# A nanobody against a Burkholderiales antitoxin-domain protein

Target sequence: MTQAAVLGGFAIGPSWASLAFQRGRQESPGKRRQAANAWMSAEEVAVLLLSGEFLDAGVAVPASFAPLAVESAVSSVRRWTQEGRIFAIHELYPRYQFDSRGRPYGAVERALEVLGSSEPFRVGNWFATPNARLKGRRPQELLASSPAEVLRVLEHSGAARPQSQAA

Starting nanobody: QVQLVESGGGLVQAGGSLRLSCTASGYTISNSNVAWYRQAPGKERELVAAILFKSFISYADSVKGRFTISRDNTKNTVSLQMDSLKPEDTAVYYCNARRPPFYDGGDGSFWGQGTQVTVSS

This is the structural model for those sequences.
Amino acid sequence: MTQAAVLGGFAIGPSWASLAFQRGRQESPGKRRQAANAWMSAEEVAVLLLSGEFLDAGVAVPASFAPLAVESAVSSVRRWTQEGRIFAIHELYPRYQFDSRGRPYGAVERALEVLGSSEPFRVGNWFATPNARLKGRRPQELLASSPAEVLRVLEHSGAARPQSQAA
Amino acid sequence: QVQLVESGGGLVQAGGSLRLSCTASGYTISNSNVAWYRQAPGKERELVAAILFKSFISYADSVKGRFTISRDNTKNTVSLQMDSLKPEDTAVYYCNARRPPFYDGGDGSFWGQGTQVTVSS
């Protein structure tokens, strides 16, 4: 186990990674291990997106961002949710759906299309459940490293046709 | 088609000044993150100056106090005023514009072809 809040792709980006890790460490030990998958508010996703733009430019990420920039990014995060590109459970976004720059993986949008965009608990459960076609690994563990494999398995899950369509 | 065209480079004596200009066409820079980078022979490209999110301005330590980045949205132009030039400033200078994916008008990162700045001692 890496340190609590830093699993998979979460170790990238110093300020947001530190904040997510600190949040996990402030909870009880059992909750800290579960929170290692980090759950983010829309504002925390927005801060990750803004930080990503500074990192892409080669500029040190500032301690804070202009309120208007944060609000613009929050509006986009909420719009992406409404459009079925990302999902929240109880207004929190699982961190694994975003890369180190806060951009959602395409496999997340595809999972919402296949499993139902109005079904965030079903989608979250699919990502959290060990999958035999992934050799017992959870899809959420592979979004950063093997997105094509996650998509292939997802297409098998959603491509299960009504039985009447078999030729 | 997006184009960024740099101009204003050339040969200048140490201590002199140059003003680089980068004009965008097919692309509106008013909501973009804009920057100047440079690459000297045998070195990696490095950030010189940037304007992020309209108002956050950053400079490389090596140019602070000597270079000034500015943006003119009415001319769709980014400029780099370079004063007190040193031989170490010799490089090809590139304009960059990037629209974050959460802004209207799509995303993308675009580069100019570069303009040579040579500072003689």

The target was an antitoxin Xre/MbcA/ParS-like toxin-binding domain-containing protein from a Burkholderiales bacterium. Its site was largely helical, with a nonpolar patch at Phe54, Ala57 and Val59 beside the acidic Glu53 and Asp56.

The starting nanobody covered that patch with CDR2, while framework Tyr37 hydrogen-bonded to the backbone of target Ala57. In its CDR3, Arg98 formed salt bridges with the acidic residues, and Phe102 reached target Leu49, Ser76 and Trp80.

Numbering is sequential along each chain, without an antibody scheme. Each variant was compared with its parent, the best design up to then. All structures and binding effects were computed, not measured, and may be mistaken.

## Asparagine in place of Pro100

Our calculations indicated that asparagine in place of binder Pro100 strongly disfavored complex formation. The proline had rested against target Glu53, and the variant could not be docked reliably. Proline restricts the backbone, so its removal may have loosened CDR3. The parent was kept.

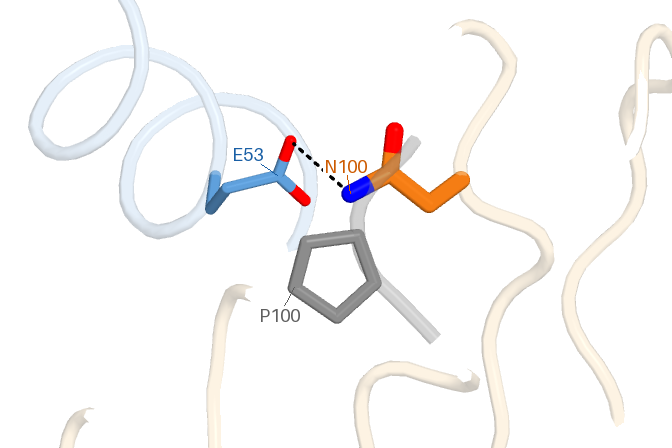
Asparagine in place of binder Pro100 near target Glu53, with the old side chain gray, the new one orange and the target blue. Only one of the repeated predictions is pictured each time, with dashes for its possible hydrogen bonds; some don't hold up in repeat predictions, and the text doesn't count them.

## Proline in place of Asp104

With proline in place of binder Asp104, the predicted complex strengthened. Neither residue touched the target consistently, so contacts did not explain the gain, though a stiffer loop might. This variant became the parent.

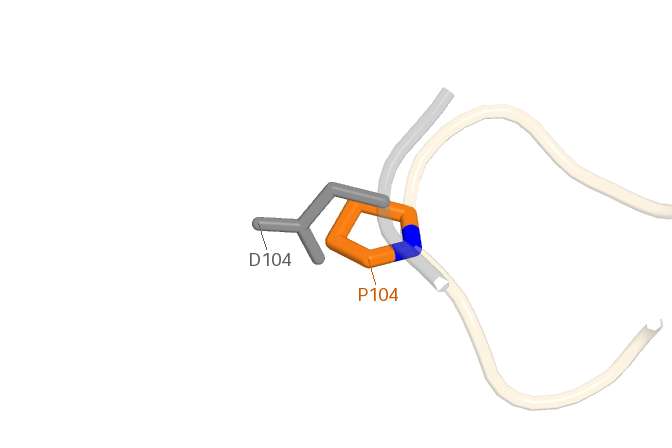
Proline in place of binder Asp104, with no target residue near enough to draw.

## Phenylalanine in place of Pro101

In silico, affinity improved with phenylalanine in place of binder Pro101. The proline had leaned on target Arg103. The ring instead lay among target Leu49, Leu50, Glu53, Ser72, Ala73 and Ser76, and the residue's backbone hydrogen-bonded to Glu53.

Binder Phe102 gave up the target leucines, while binder Tyr103 gained target Trp80, Arg85 and Pro104. Burying the new ring and seating its neighbor probably both helped. The mutation was carried forward.

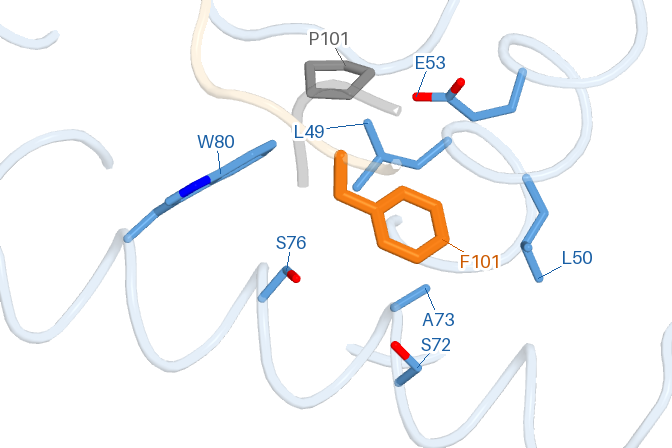
Phenylalanine in place of binder Pro101, with target Leu49, Leu50, Glu53, Ser72, Ala73, Ser76 and Trp80.

## Arginine in place of Leu52

Arginine in place of binder Leu52 was predicted to lower affinity sharply. The leucine had covered target Phe54, Ala57 and Val59, a greasy surface that offers a charge little compensation for lost water. No dependable binding mode emerged, and leucine stayed.

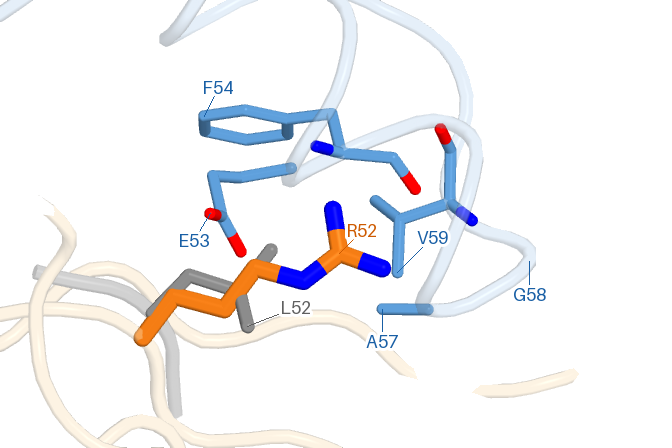
Arginine in place of binder Leu52, overlaid on the parent's pose near target Glu53, Phe54, Ala57, Gly58 and Val59.

## Arginine in place of Asn33

Arginine in place of binder Asn33 seemed to leave computed affinity much lower. The CDR1 asparagine had only grazed target Glu53, and the arginine lay against target Ala57 without forming a salt bridge. The nanobody shifted, and its Tyr37 and Leu52 lost their hold on Ala57, which suggested crowding. The mutation was dropped.

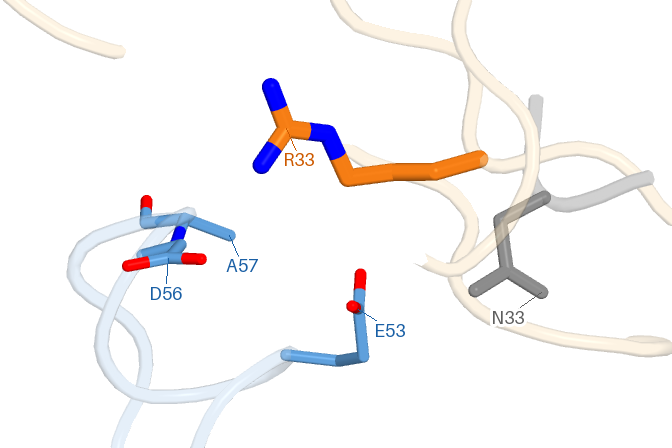
Arginine in place of binder Asn33, with target Glu53, Asp56 and Ala57.

## Serine in place of Pro100

With serine in place of binder Pro100, the nanobody was expected to bind far more weakly. Both residues only brushed target Glu53, yet the pose moved and binder Phe53 lost target Glu53 and Phe54. As with asparagine, this pointed to proline's role in shaping the loop, and it was retained.

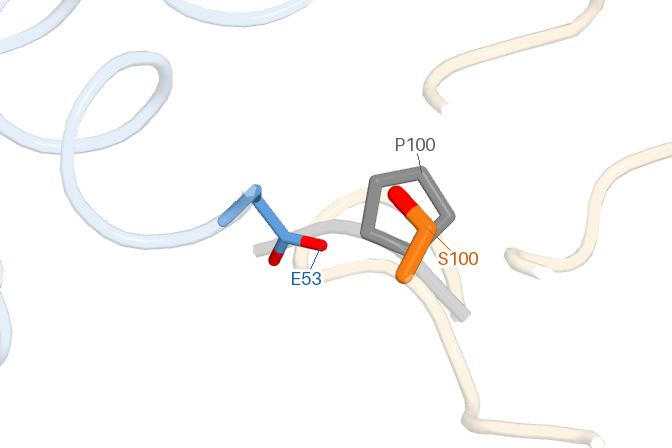
Serine in place of binder Pro100, beside target Glu53.

## Arginine in place of Phe101, threonine in place of Pro104

Our calculations indicated that arginine in place of binder Phe101, with threonine in place of binder Pro104, strongly disfavored binding. The arginine formed salt bridges with target Glu53 and Asp56, but approached the like charge of target Arg103 and abandoned much of the ring's site. The threonine lost the contacts that proline by then made with target Arg103 and Pro104, and the pose shifted. Either mutation could have been responsible, and neither was kept.

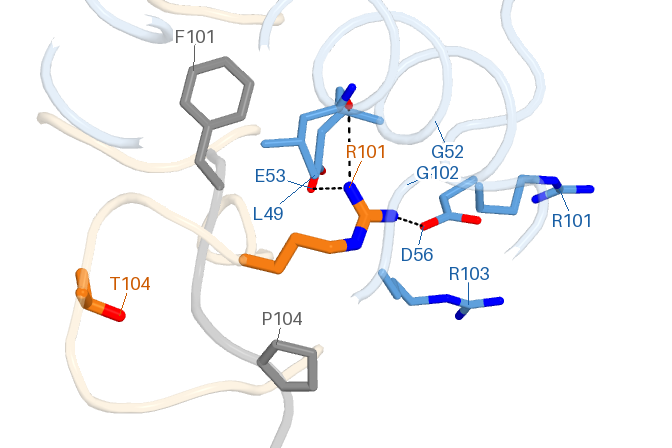
Arginine and threonine in place of binder Phe101 and Pro104, with target residues including Leu49, Glu53, Asp56 and Arg103.

## Tyrosine in place of Leu52

Owing to tyrosine in place of binder Leu52, the modelled complex weakened. Tyrosine still reached target Phe54, Ala57 and Val59, but the nanobody moved, pulling its Ser58 off Val59 and its Phe101 off target Leu50 and Glu53. The ring was probably too bulky, and the parent stood.

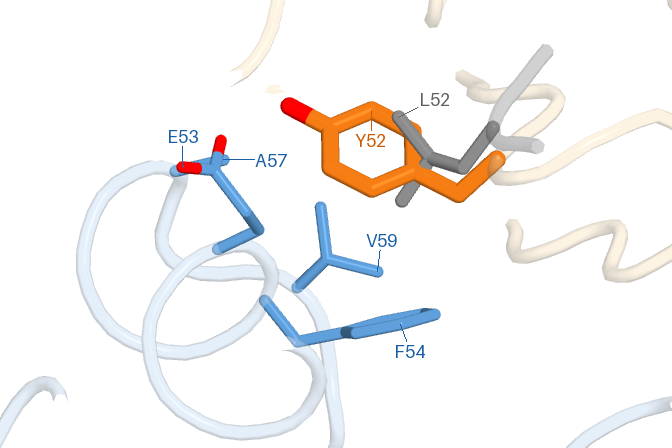
Tyrosine in place of binder Leu52, with target Glu53, Phe54, Ala57 and Val59.

## Glutamate in place of Tyr103

In silico, affinity with glutamate in place of binder Tyr103 was on par with the parent's. The tyrosine had lain against target Trp80, Arg85, Pro104 and Glu109, hydrogen-bonding to the last. Glutamate bonded to target Ser72 instead, while binder Phe101 moved toward Trp80. That rearrangement may have offset the loss. Tyrosine stayed.

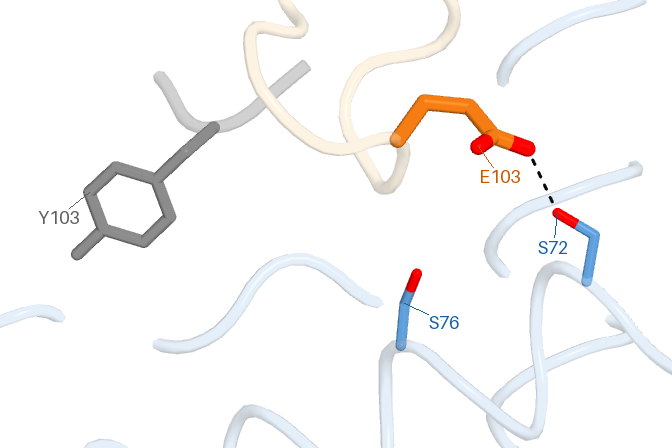
Glutamate in place of binder Tyr103, with the parent overlaid on the new pose near target Ser72 and Ser76.

## Threonine in place of Leu52

Threonine in place of binder Leu52 was computed to lower affinity greatly, and its docking was uncertain. Shorter and more polar, it probably could not cover target Phe54, Ala57 and Val59. Together with arginine and tyrosine, it suggested that both size and nonpolar character mattered here. Leucine was kept.

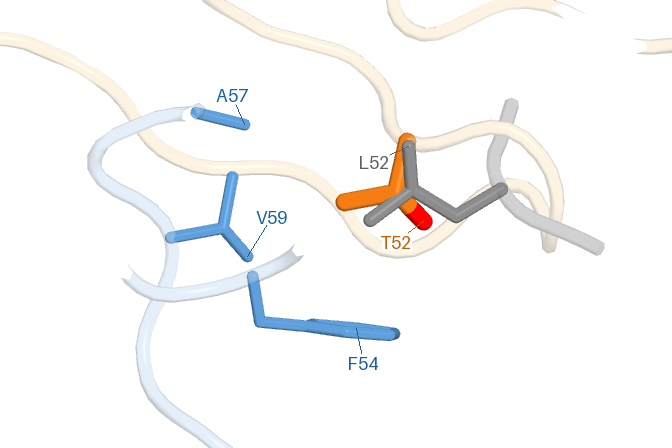
Threonine in place of binder Leu52, with target Phe54, Ala57 and Val59.

## Glycine in place of Asn33, glutamate in place of Phe53

Glycine in place of binder Asn33 and glutamate in place of binder Phe53 appeared to leave predicted affinity far lower, with no trustworthy pose. The asparagine had contributed little contact, whereas the ring had met target Leu50, Glu53, Phe54 and Ala69. An acid on that largely nonpolar surface, near another acid, was a plausible cause, though it was not tested alone. Both mutations were discarded.

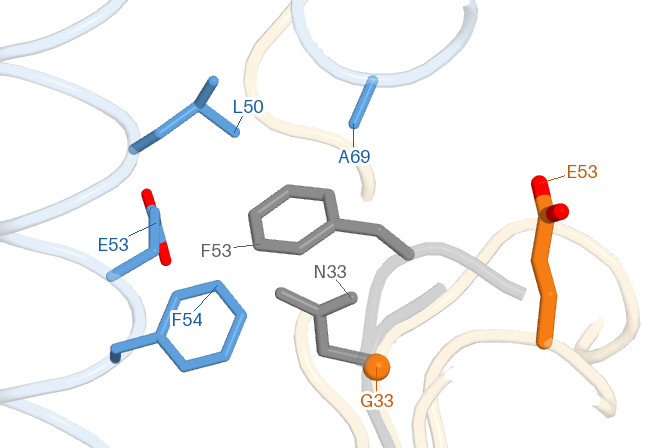
Glycine and glutamate in place of binder Asn33 and Phe53, overlaid on the parent's pose near target Leu50, Glu53, Phe54 and Ala69.

## Serine in place of Ala50, isoleucine in place of Phe56

With serine in place of binder Ala50 and isoleucine in place of binder Phe56, binding was predicted to be much weaker. The alanine had skimmed target Val59, and the ring had rested on target Phe54 and Pro62. No reliable complex emerged. Added polarity or lost aromatic contact could each have been the reason, and the parent remained.

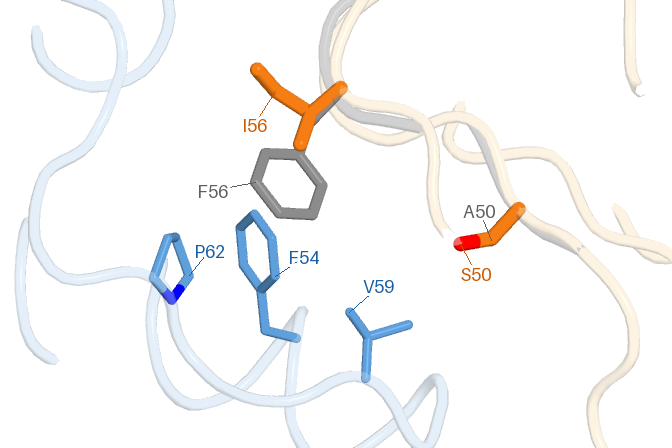
Serine and isoleucine in place of binder Ala50 and Phe56, overlaid on the parent's pose near target Phe54, Val59 and Pro62.

## Serine in place of Phe101, threonine in place of Pro104

Our calculations indicated that serine in place of binder Phe101, with threonine in place of binder Pro104, disfavored complex formation. Serine kept the backbone bond to target Glu53 but vacated the ring's site, which binder Phe102 partly took over. The threonine hydrogen-bonded to target Arg79, while binder Tyr103 lost target Trp80, Arg85 and Pro104. The mutations' separate costs were unresolved, and neither was adopted.

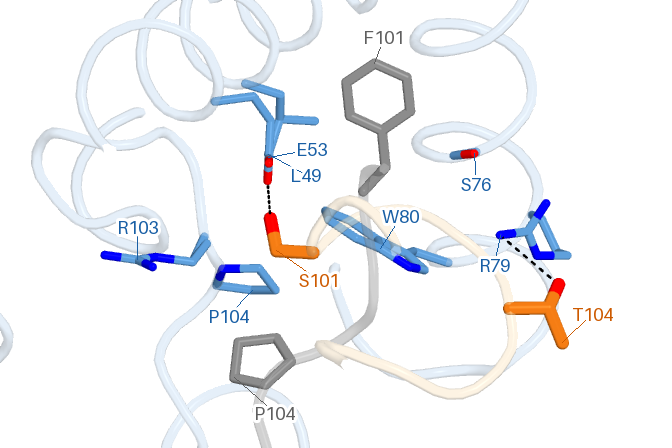
Serine and threonine in place of binder Phe101 and Pro104, with target residues including Leu49, Glu53, Arg79 and Trp80.

## Glycine in place of Arg98, phenylalanine in place of Tyr103

With glycine in place of binder Arg98 and phenylalanine in place of binder Tyr103, the predicted complex weakened severely and had no credible pose. The mutations removed the groups that had bonded to target Glu53, Asp56 and Glu109. Since binder position 103 had tolerated glutamate, losing the arginine seemed the likelier cause. The parent was retained.

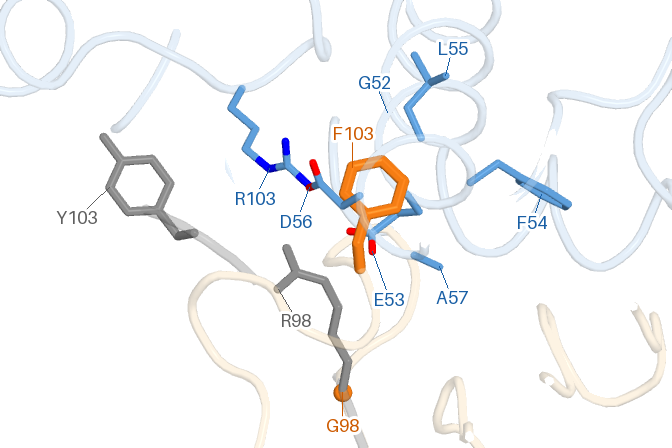
Glycine and phenylalanine in place of binder Arg98 and Tyr103, overlaid on the parent's pose near target residues including Glu53, Asp56 and Arg103.

## Asparagine in place of Ser109

In silico, affinity with asparagine in place of binder Ser109 roughly matched the parent's. Neither small polar residue made lasting contact with the target, consistent with a position outside the interface. Serine stayed.

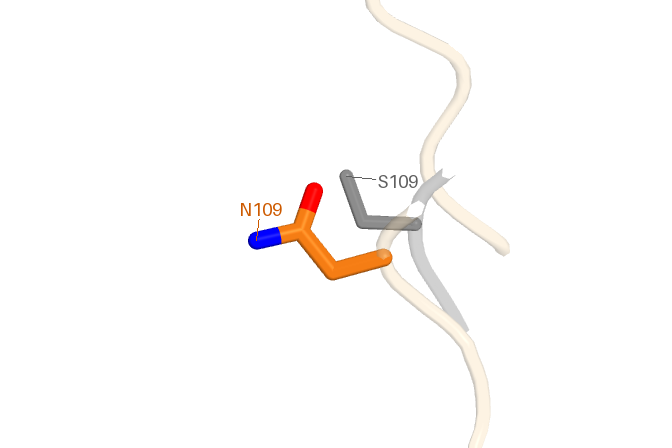
Asparagine in place of binder Ser109, with no target residue within drawing range.

## Glutamine in place of Phe102, tryptophan in place of Tyr103

Glutamine in place of binder Phe102, with tryptophan in place of binder Tyr103, was predicted to raise affinity. Like the ring it replaced, glutamine only grazed target Trp80. Tryptophan preserved the tyrosine's contacts, including the hydrogen bond to target Glu109, and also reached target Ile86. Its broader ring may have fitted better, while glutamine may have suited an exposed position. Their effects were not separated, and both were carried forward.

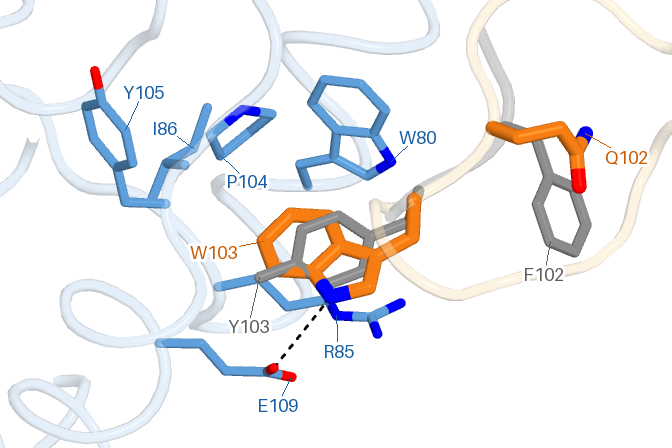
Glutamine and tryptophan in place of binder Phe102 and Tyr103, with target Trp80, Arg85, Ile86, Pro104, Tyr105 and Glu109.

## Glycine in place of Lys54, histidine in place of Arg98

Glycine in place of binder Lys54 and histidine in place of binder Arg98 seemed to leave computed affinity about where it was. Neither residue at position 54 engaged the target steadily. Histidine replaced the salt bridge to target Glu53 with a hydrogen bond and avoided the like-charge approach to target Arg103, possibly an even trade. The parent was kept.

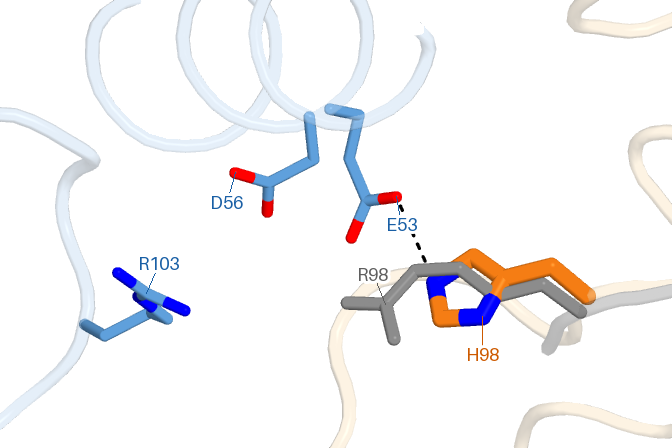
Histidine in place of binder Arg98, with target Glu53, Asp56 and Arg103.

## The resulting design

The best design carried Phe101, Gln102, Trp103 and Pro104, all in CDR3. It was predicted to bind far better than the starting nanobody, with a confidently modelled interface.

Final sequence: QVQLVESGGGLVQAGGSLRLSCTASGYTISNSNVAWYRQAPGKERELVAAILFKSFISYADSVKGRFTISRDNTKNTVSLQMDSLKPEDTAVYYCNARRPFQWPGGDGSFWGQGTQVTVSS

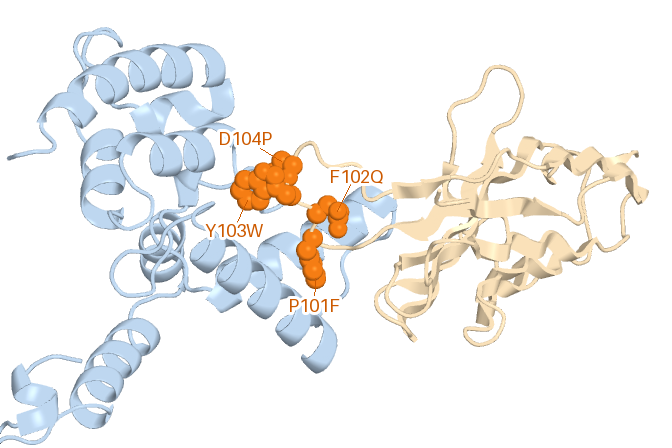
The final complex, with the target pale blue, the binder pale orange and the mutated side chains as orange spheres.

## What the target wants

The predictions favored nonpolar coverage of the target surface around Phe54 and Val59, with leucine at binder position 52 and the rings of binder Phe53 and Phe56 alongside, although those rings were only changed in double mutants. Binder Tyr37 supported this patch by bonding to the backbone of target Ala57.

In the binder's CDR3, they favored prolines at 100 and 104, phenylalanine at 101 against target Leu49 and Leu50, and a polar partner for target Glu53 at 98, either arginine or histidine. Tryptophan at 103, paired with glutamine at 102, did best near target Trp80 and Ile86, though an aromatic at 103 was not essential.

They argued against charged, bulkier or smaller polar residues at binder position 52, arginine at 33, and replacing Pro100. Adding positive charge near the target's acidic residues brought no predicted gain in variants that also disturbed the surrounding fit.